Scientist: Which surface does this nanobody cover on its target, the nucleotidyltransferase domain-containing protein from Clostridiales bacterium?

The target sequence: MMQCSCAKLLLEGGTCMPTVEAIRDAVNSLKSAYALRKVDIFGSYAEGRATPQSDLDLLVEFEKTGVSLIRLNALKYALEDALGLPVDIVHAPLPADSMIRPEKVVRVL

The starting nanobody: DVQLVESGGGLVQPGGSLRLSCAASESISNFPAVAWYRQGPGEQRELVAVIYSSGRIDYADSVKGRFTISRDNAKNMVYLLMSNLRPEDTAVYYCNRDENDPWGQGTQVTVSS

Here is the predicted structure of the unmutated complex.
Amino acid sequence: MMQCSCAKLLLEGGTCMPTVEAIRDAVNSLKSAYALRKVDIFGSYAEGRATPQSDLDLLVEFEKTGVSLIRLNALKYALEDALGLPVDIVHAPLPADSMIRPEKVVRVL
Amino acid sequence: DVQLVESGGGLVQPGGSLRLSCAASESISNFPAVAWYRQGPGEQRELVAVIYSSGRIDYADSVKGRFTISRDNAKNMVYLLMSNLRPEDTAVYYCNRDENDPWGQGTQVTVSS
């Protein structure tokens, strides 16, 4: 079993970044409690250019159309705990005037 | 539906303390977060404190250092310990998982000399 240990300051002892499968597993474990409908990876992880210093960028759609900042923060914190790296959650679907224009996404939920 | 029931409110003098309780109808260990809100006379409901399943806690600036949110998973309870109460803390207090869920009746806190 592979796990990226990004909490370790020196980062020398093993795999340093979560795999797509580890991300998928963490997301799926939270699906029911967090009412997740769709989750896509975007940014450096989706484009194959992530480093151990990269944040994990996720586009997240919830089962309900209204989502609070509390729900977004709760998901962010849960994923950071499970995966051991900073996670950025972007609420999907993106507004038409969004500055975020992902060219590639990887569906994990 | 999950039901959250507030209790523990009352009349207290300025500088006093109260502990509010939020009782859940099912296990709170499955909740991503539980928050306390309050609504004073003629005001909009405002967030007071949040406890996340991760253990992280956020407070509104107006209550930092005076209020403490906590949870007891074994009892399915979330608490708000309010200390050094001021007249402006007078409000109906509500607990909820998310502002999009139905609101309970709340519990009245009145701070008056």

Colleague: It covers a mostly helical patch and an adjoining loop. All structures and binding effects here are predicted, not measured. Numbering is sequential along each chain.

Binder Y52 in CDR2 lies against target I70, N73, A74 and Y77. Binder L47 and V50 also meet target I70, binder R56 meets target Y77, and binder P32 and S53 engage target Y34. In CDR3, D98, E99 and N100 together reach target G66, S68 and R71.

Scientist: What do the binder mutations Y52->V, R56->Y, D98->L and E99->G do together?

Colleague: Predicted binding is greatly reduced, with no reliable pose. The variant removes both the central ring and the charge that pairs with target R71, but no single mutation can be blamed.

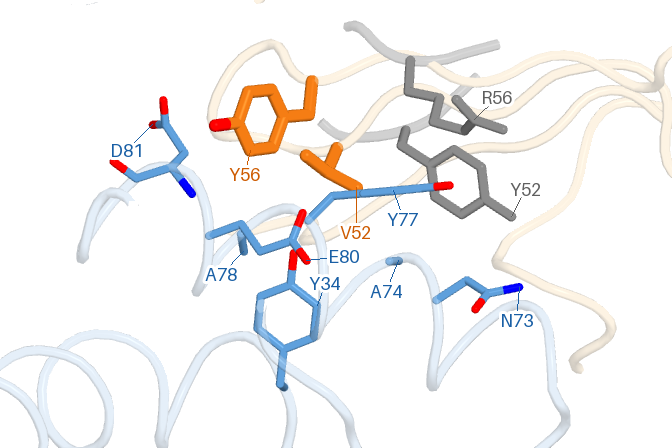
Y52->V and R56->Y near target N73, A74 and Y77, with old side chains gray, new ones orange and target residues blue. Only one of the repeated predictions is pictured each time, with dashes for its possible hydrogen bonds; a bond that most other predictions lack is treated as absent in the text.

Scientist: And Y52->F alone?

Colleague: It is predicted to destabilize the complex. Phenylalanine lacks tyrosine's hydroxyl and keeps target N73, A74 and Y77 while losing I70, though that loss need not be the cause.

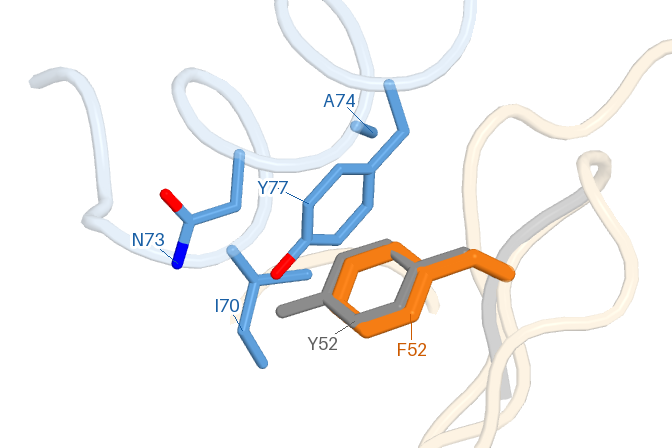
Y52->F beside target I70, N73, A74 and Y77.

Scientist: What about Y52->W?

Colleague: Predicted binding falls sharply, and the binder cannot be placed with confidence. The double ring may be too bulky for tyrosine's place against the target helix.

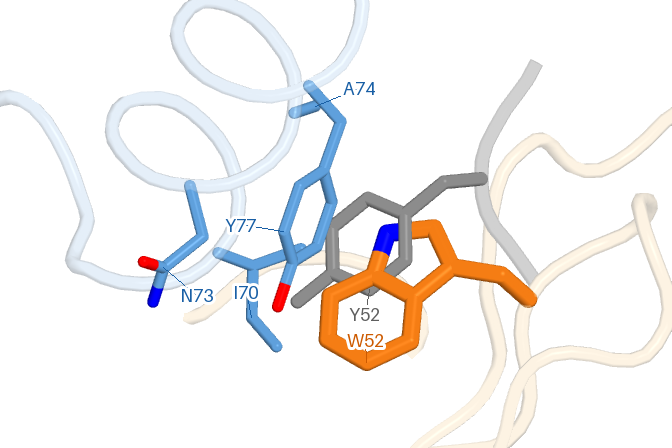
Y52->W near target I70, N73, A74 and Y77.

Scientist: Suppose Y52->W comes with P32->D, S54->R and D98->Q?

Colleague: That is predicted to destabilize the complex severely. There is no trustworthy pose to interpret, and since tryptophan alone does similar damage, we learn little about the other mutations.

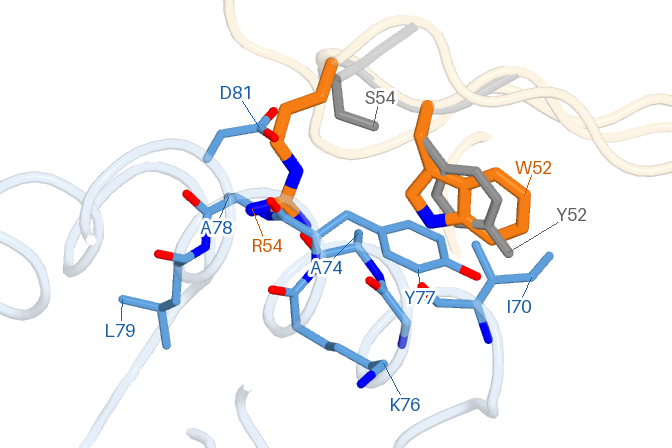
Y52->W and S54->R laid onto the parent's pose, near target A74, Y77 and D81.

Scientist: How does S53->D fare?

Colleague: Predicted binding is reduced. Serine and aspartate both hydrogen-bond to target Y34, so the contacts don't explain it. Partly burying a charge may carry a cost.

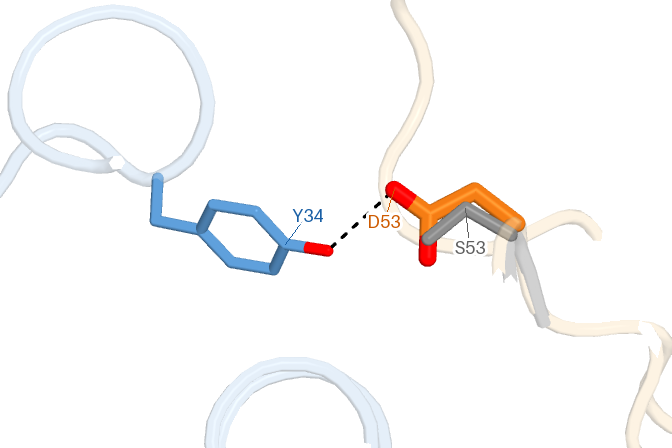
S53->D beside target Y34.

Scientist: What happens with R56->V, D58->V, D98->Y and N100->F?

Colleague: Together they reduce predicted binding. Binder Y98 rests on target R71 and hydrogen-bonds to the backbone of target A33, but the salt bridge is gone. So are the hydrogen bonds to target S68 and G66, and binder V50's contact with target I70. The new contacts apparently don't compensate.

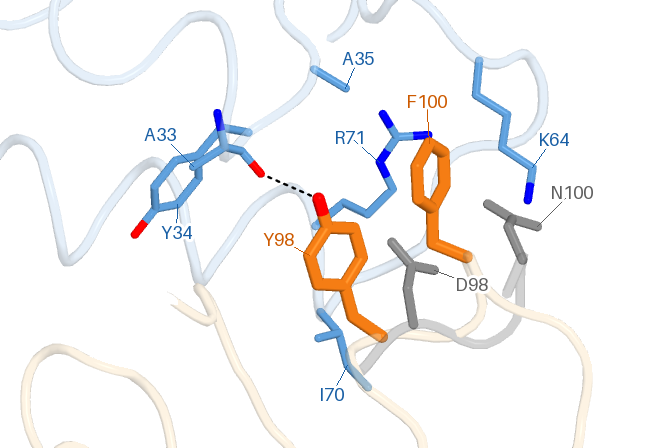
N100->F and D98->Y near target A33, K64 and R71, with the old binder laid onto the new pose.

Scientist: And A33->G, Y52->F, S53->R and N100->Q in the binder?

Colleague: A large loss of binding is predicted, with no dependable pose. The original residues touch target I70, Y34 and G66, among others, so several parts of the interface may be disturbed at once.

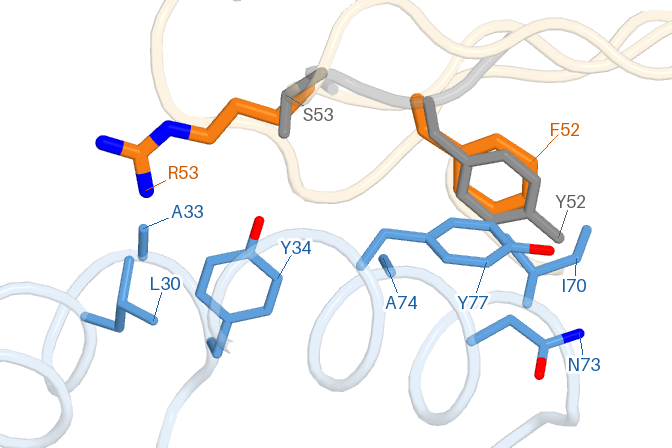
Y52->F and S53->R near target Y34, I70 and Y77.

Scientist: What does R56->Q do?

Colleague: Predicted binding is essentially unchanged, so the starting design remains the parent sequence. Glutamine lies against target Y77 as arginine does, and binder S54 joins it there. The positive charge seems dispensable here.

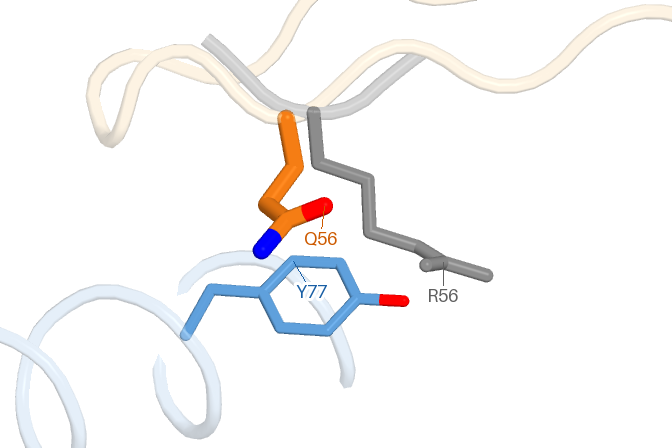
R56->Q beside target Y77.

Scientist: And S54->T?

Colleague: Predicted binding is improved, and this variant becomes the parent sequence. Serine only grazes target Y77 and D81, whereas threonine settles against both and against A78. Its extra methyl group probably fills space along the helix.

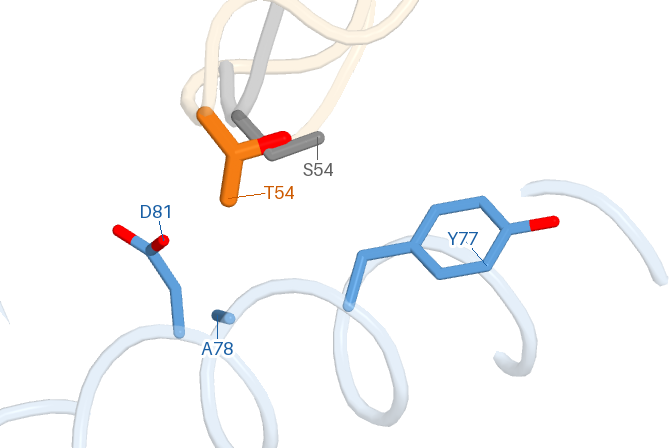
S54->T beside target Y77, A78 and D81.

Scientist: With T54 in place, what does Y52->D do?

Colleague: It reduces predicted binding. Tyrosine in this parent covers target N73, A74 and Y77, while aspartate merely brushes the last two, probably leaving the helix poorly covered. CDR3 shifts too, with binder E99 replacing D98 as the hydrogen-bond partner of target S68.

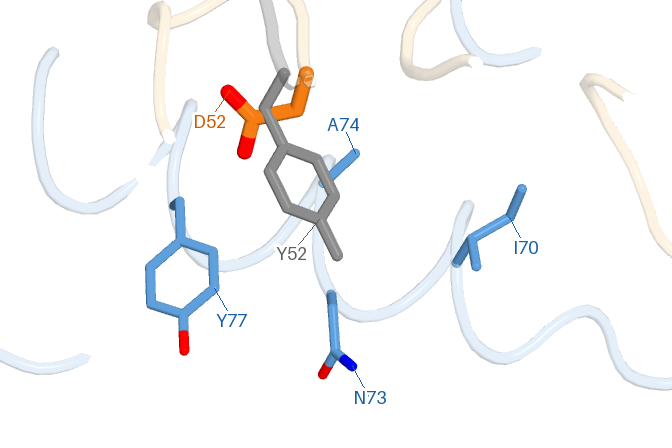
Y52->D near target I70, N73, A74 and Y77.

Scientist: How about N30->M, Y52->V, R56->M and E99->L?

Colleague: Strong destabilization is predicted, and no convincing pose emerges. The central ring is removed, and methionine cannot replace the hydrogen bond that R56 now makes to target Y77, though the individual effects can't be separated.

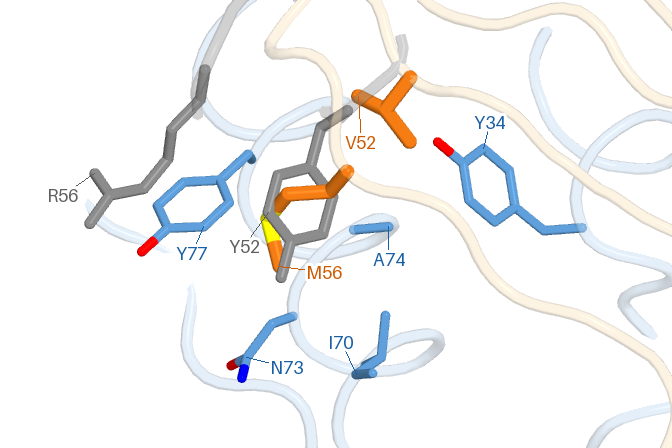
Y52->V and R56->M near target N73, A74 and Y77.

Scientist: And Y52->V by itself?

Colleague: Predicted binding is greatly reduced. Valine keeps target A74 and Y77 but loses N73. Despite some new contacts elsewhere, binder S53 loses its hydrogen bond to target Y34, and binder T54 leaves target Y77. The short, branched side chain may change how the whole loop sits.

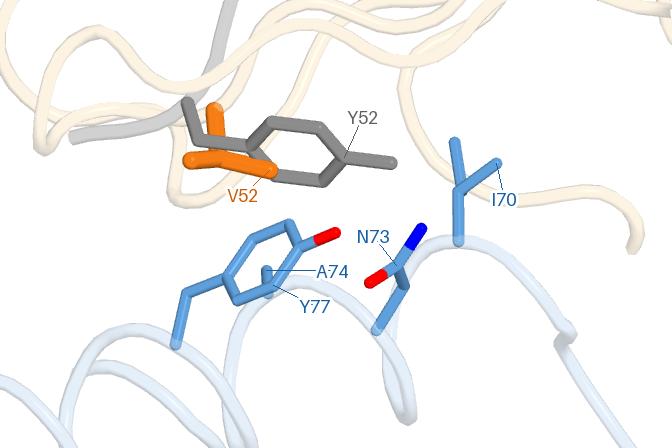
Y52->V beside target I70, N73, A74 and Y77.

Scientist: What does Y52->F do in this parent sequence?

Colleague: It leaves predicted binding about unchanged and isn't kept. Both rings cover target N73, A74 and Y77. The same mutation is unfavorable in the starting design, so the hydroxyl's value seems to depend on its neighbors.

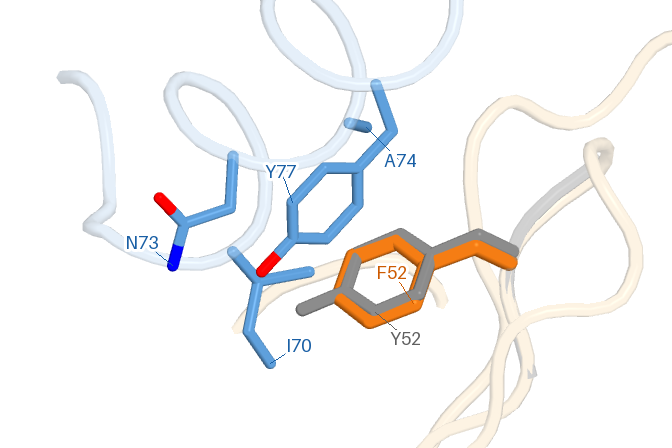
Y52->F near target I70, N73, A74 and Y77.

Scientist: Suppose Y52->F comes with S53->A, T54->V and D101->G?

Colleague: The combination is predicted to stabilize the complex, and all four mutations enter the parent sequence. Binder F52 keeps the ring's contacts, and V54 meets target Y77, A78 and D81 as threonine does. Binder A53 gives up the hydrogen bond to target Y34, while position 101 has no lasting contact before or after.

No new contact explains the gain. Shedding three hydroxyls might make CDR2 easier to bury, but no single mutation can take the credit.

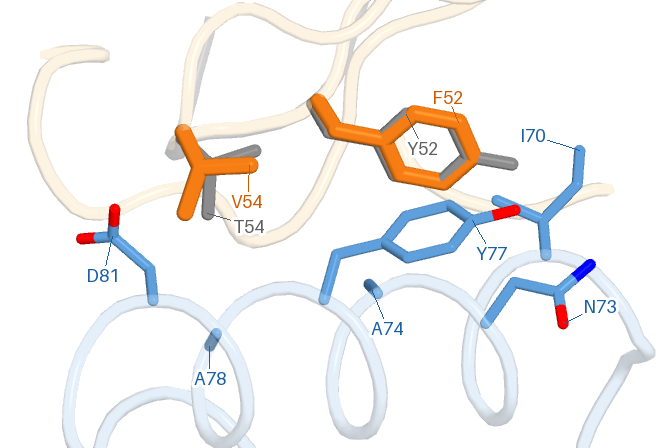
Y52->F and T54->V beside target N73, A74, Y77, A78 and D81.

Scientist: From there, what about F52->Y?

Colleague: Predicted binding stays about the same, and F52 remains. Tyrosine adds a contact with target I70, which suggests that reaching I70 from this position isn't decisive.

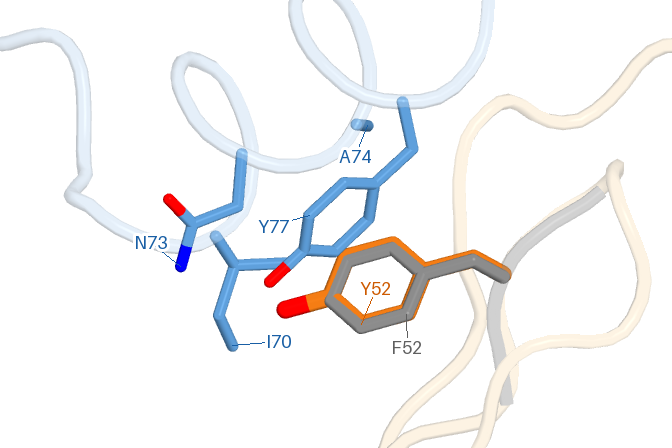
F52->Y beside target I70, N73, A74 and Y77.

Scientist: And P32->A, in CDR1?

Colleague: It is predicted to destabilize the complex greatly. Alanine still touches target Y34, and binder D58 gains a hydrogen bond to target Y77, so the contacts don't account for it. Proline restricts the backbone and may hold CDR1 in a suitable shape.

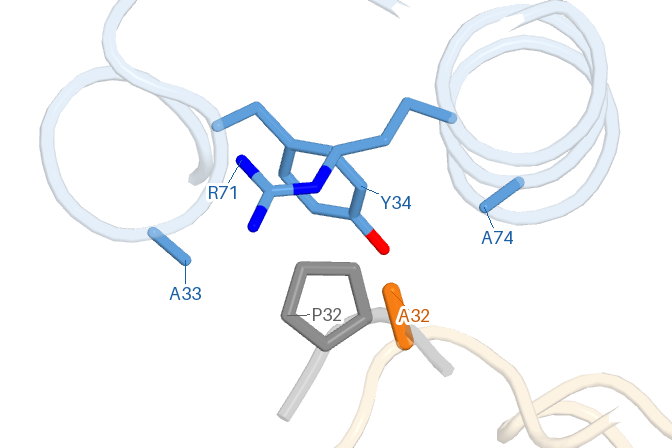
P32->A near target A33, Y34, R71 and A74.

Scientist: What comes of F52->L, A53->F, D58->E and D98->E?

Colleague: Predicted binding drops steeply, leaving the pose uncertain. The variant removes the central ring, adds bulk beside target Y34 and lengthens the side chain that pairs with target R71. Any of these could contribute.

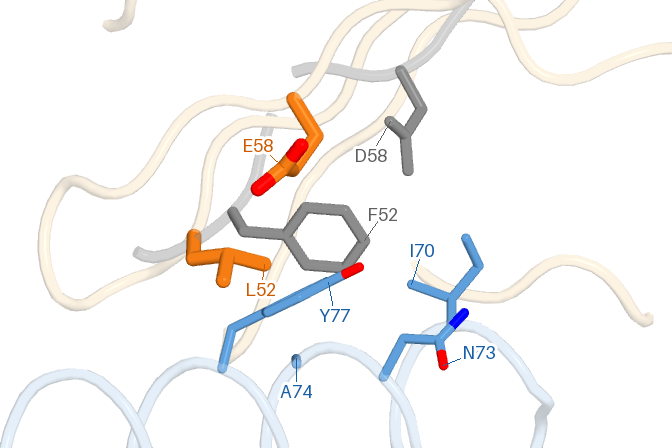
F52->L and D58->E near target I70, N73, A74 and Y77.

Scientist: How does P32->F fare?

Colleague: Predicted binding is much reduced. Phenylalanine reaches target A33 and R71 as well as Y34, and binder R56 gains a salt bridge with target E80. However, R56 loses its hydrogen bond to target Y77, and binder V54 loses target D81. With both smaller and larger replacements unfavorable, proline's shape probably matters more than added contact.

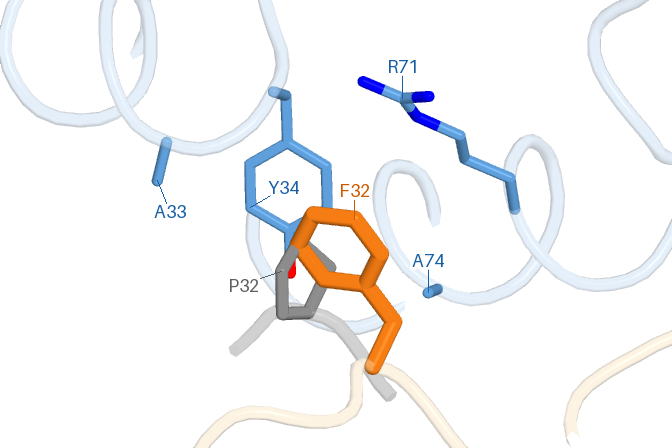
P32->F near target A33, Y34, R71 and A74.

Scientist: Which design comes out best overall?

Colleague: The one carrying Y52->F, S53->A, S54->V and D101->G relative to the start. Its predicted binding is greatly improved, and its interface is modelled with confidence.

Its sequence: DVQLVESGGGLVQPGGSLRLSCAASESISNFPAVAWYRQGPGEQRELVAVIFAVGRIDYADSVKGRFTISRDNAKNMVYLLMSNLRPEDTAVYYCNRDENGPWGQGTQVTVSS

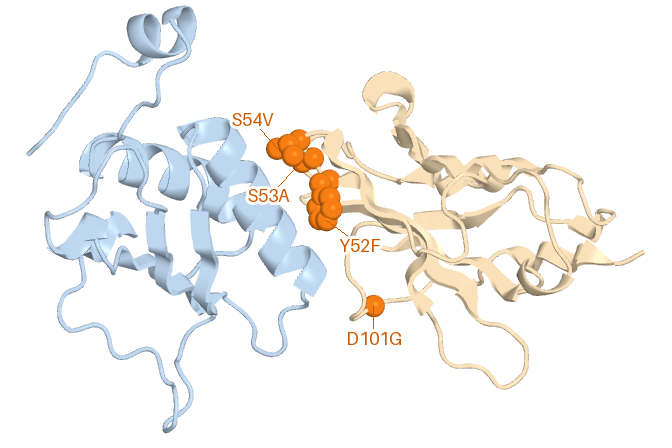
The whole final complex, with the target pale blue, the binder pale orange and side chains that differ from the start as orange spheres.

Scientist: So what does this target want from a binder?

Colleague: The predictions favor a single aromatic ring, phenylalanine or tyrosine, at binder position 52 against target N73, A74 and Y77. They favor a small branched side chain, threonine or valine, at 54 against target Y77, A78 and D81, and proline at 32 beside target Y34. Position 56 can meet target Y77 with arginine or, at least in the starting design, glutamine.

The best design also keeps binder L47 on target I70, and binder D98, E99 and N100 on target R71, S68 and the G66 backbone respectively, though none is tested alone. The predictions argue against tryptophan, valine or aspartate at 52, aspartate at 53, and alanine or phenylalanine in place of P32.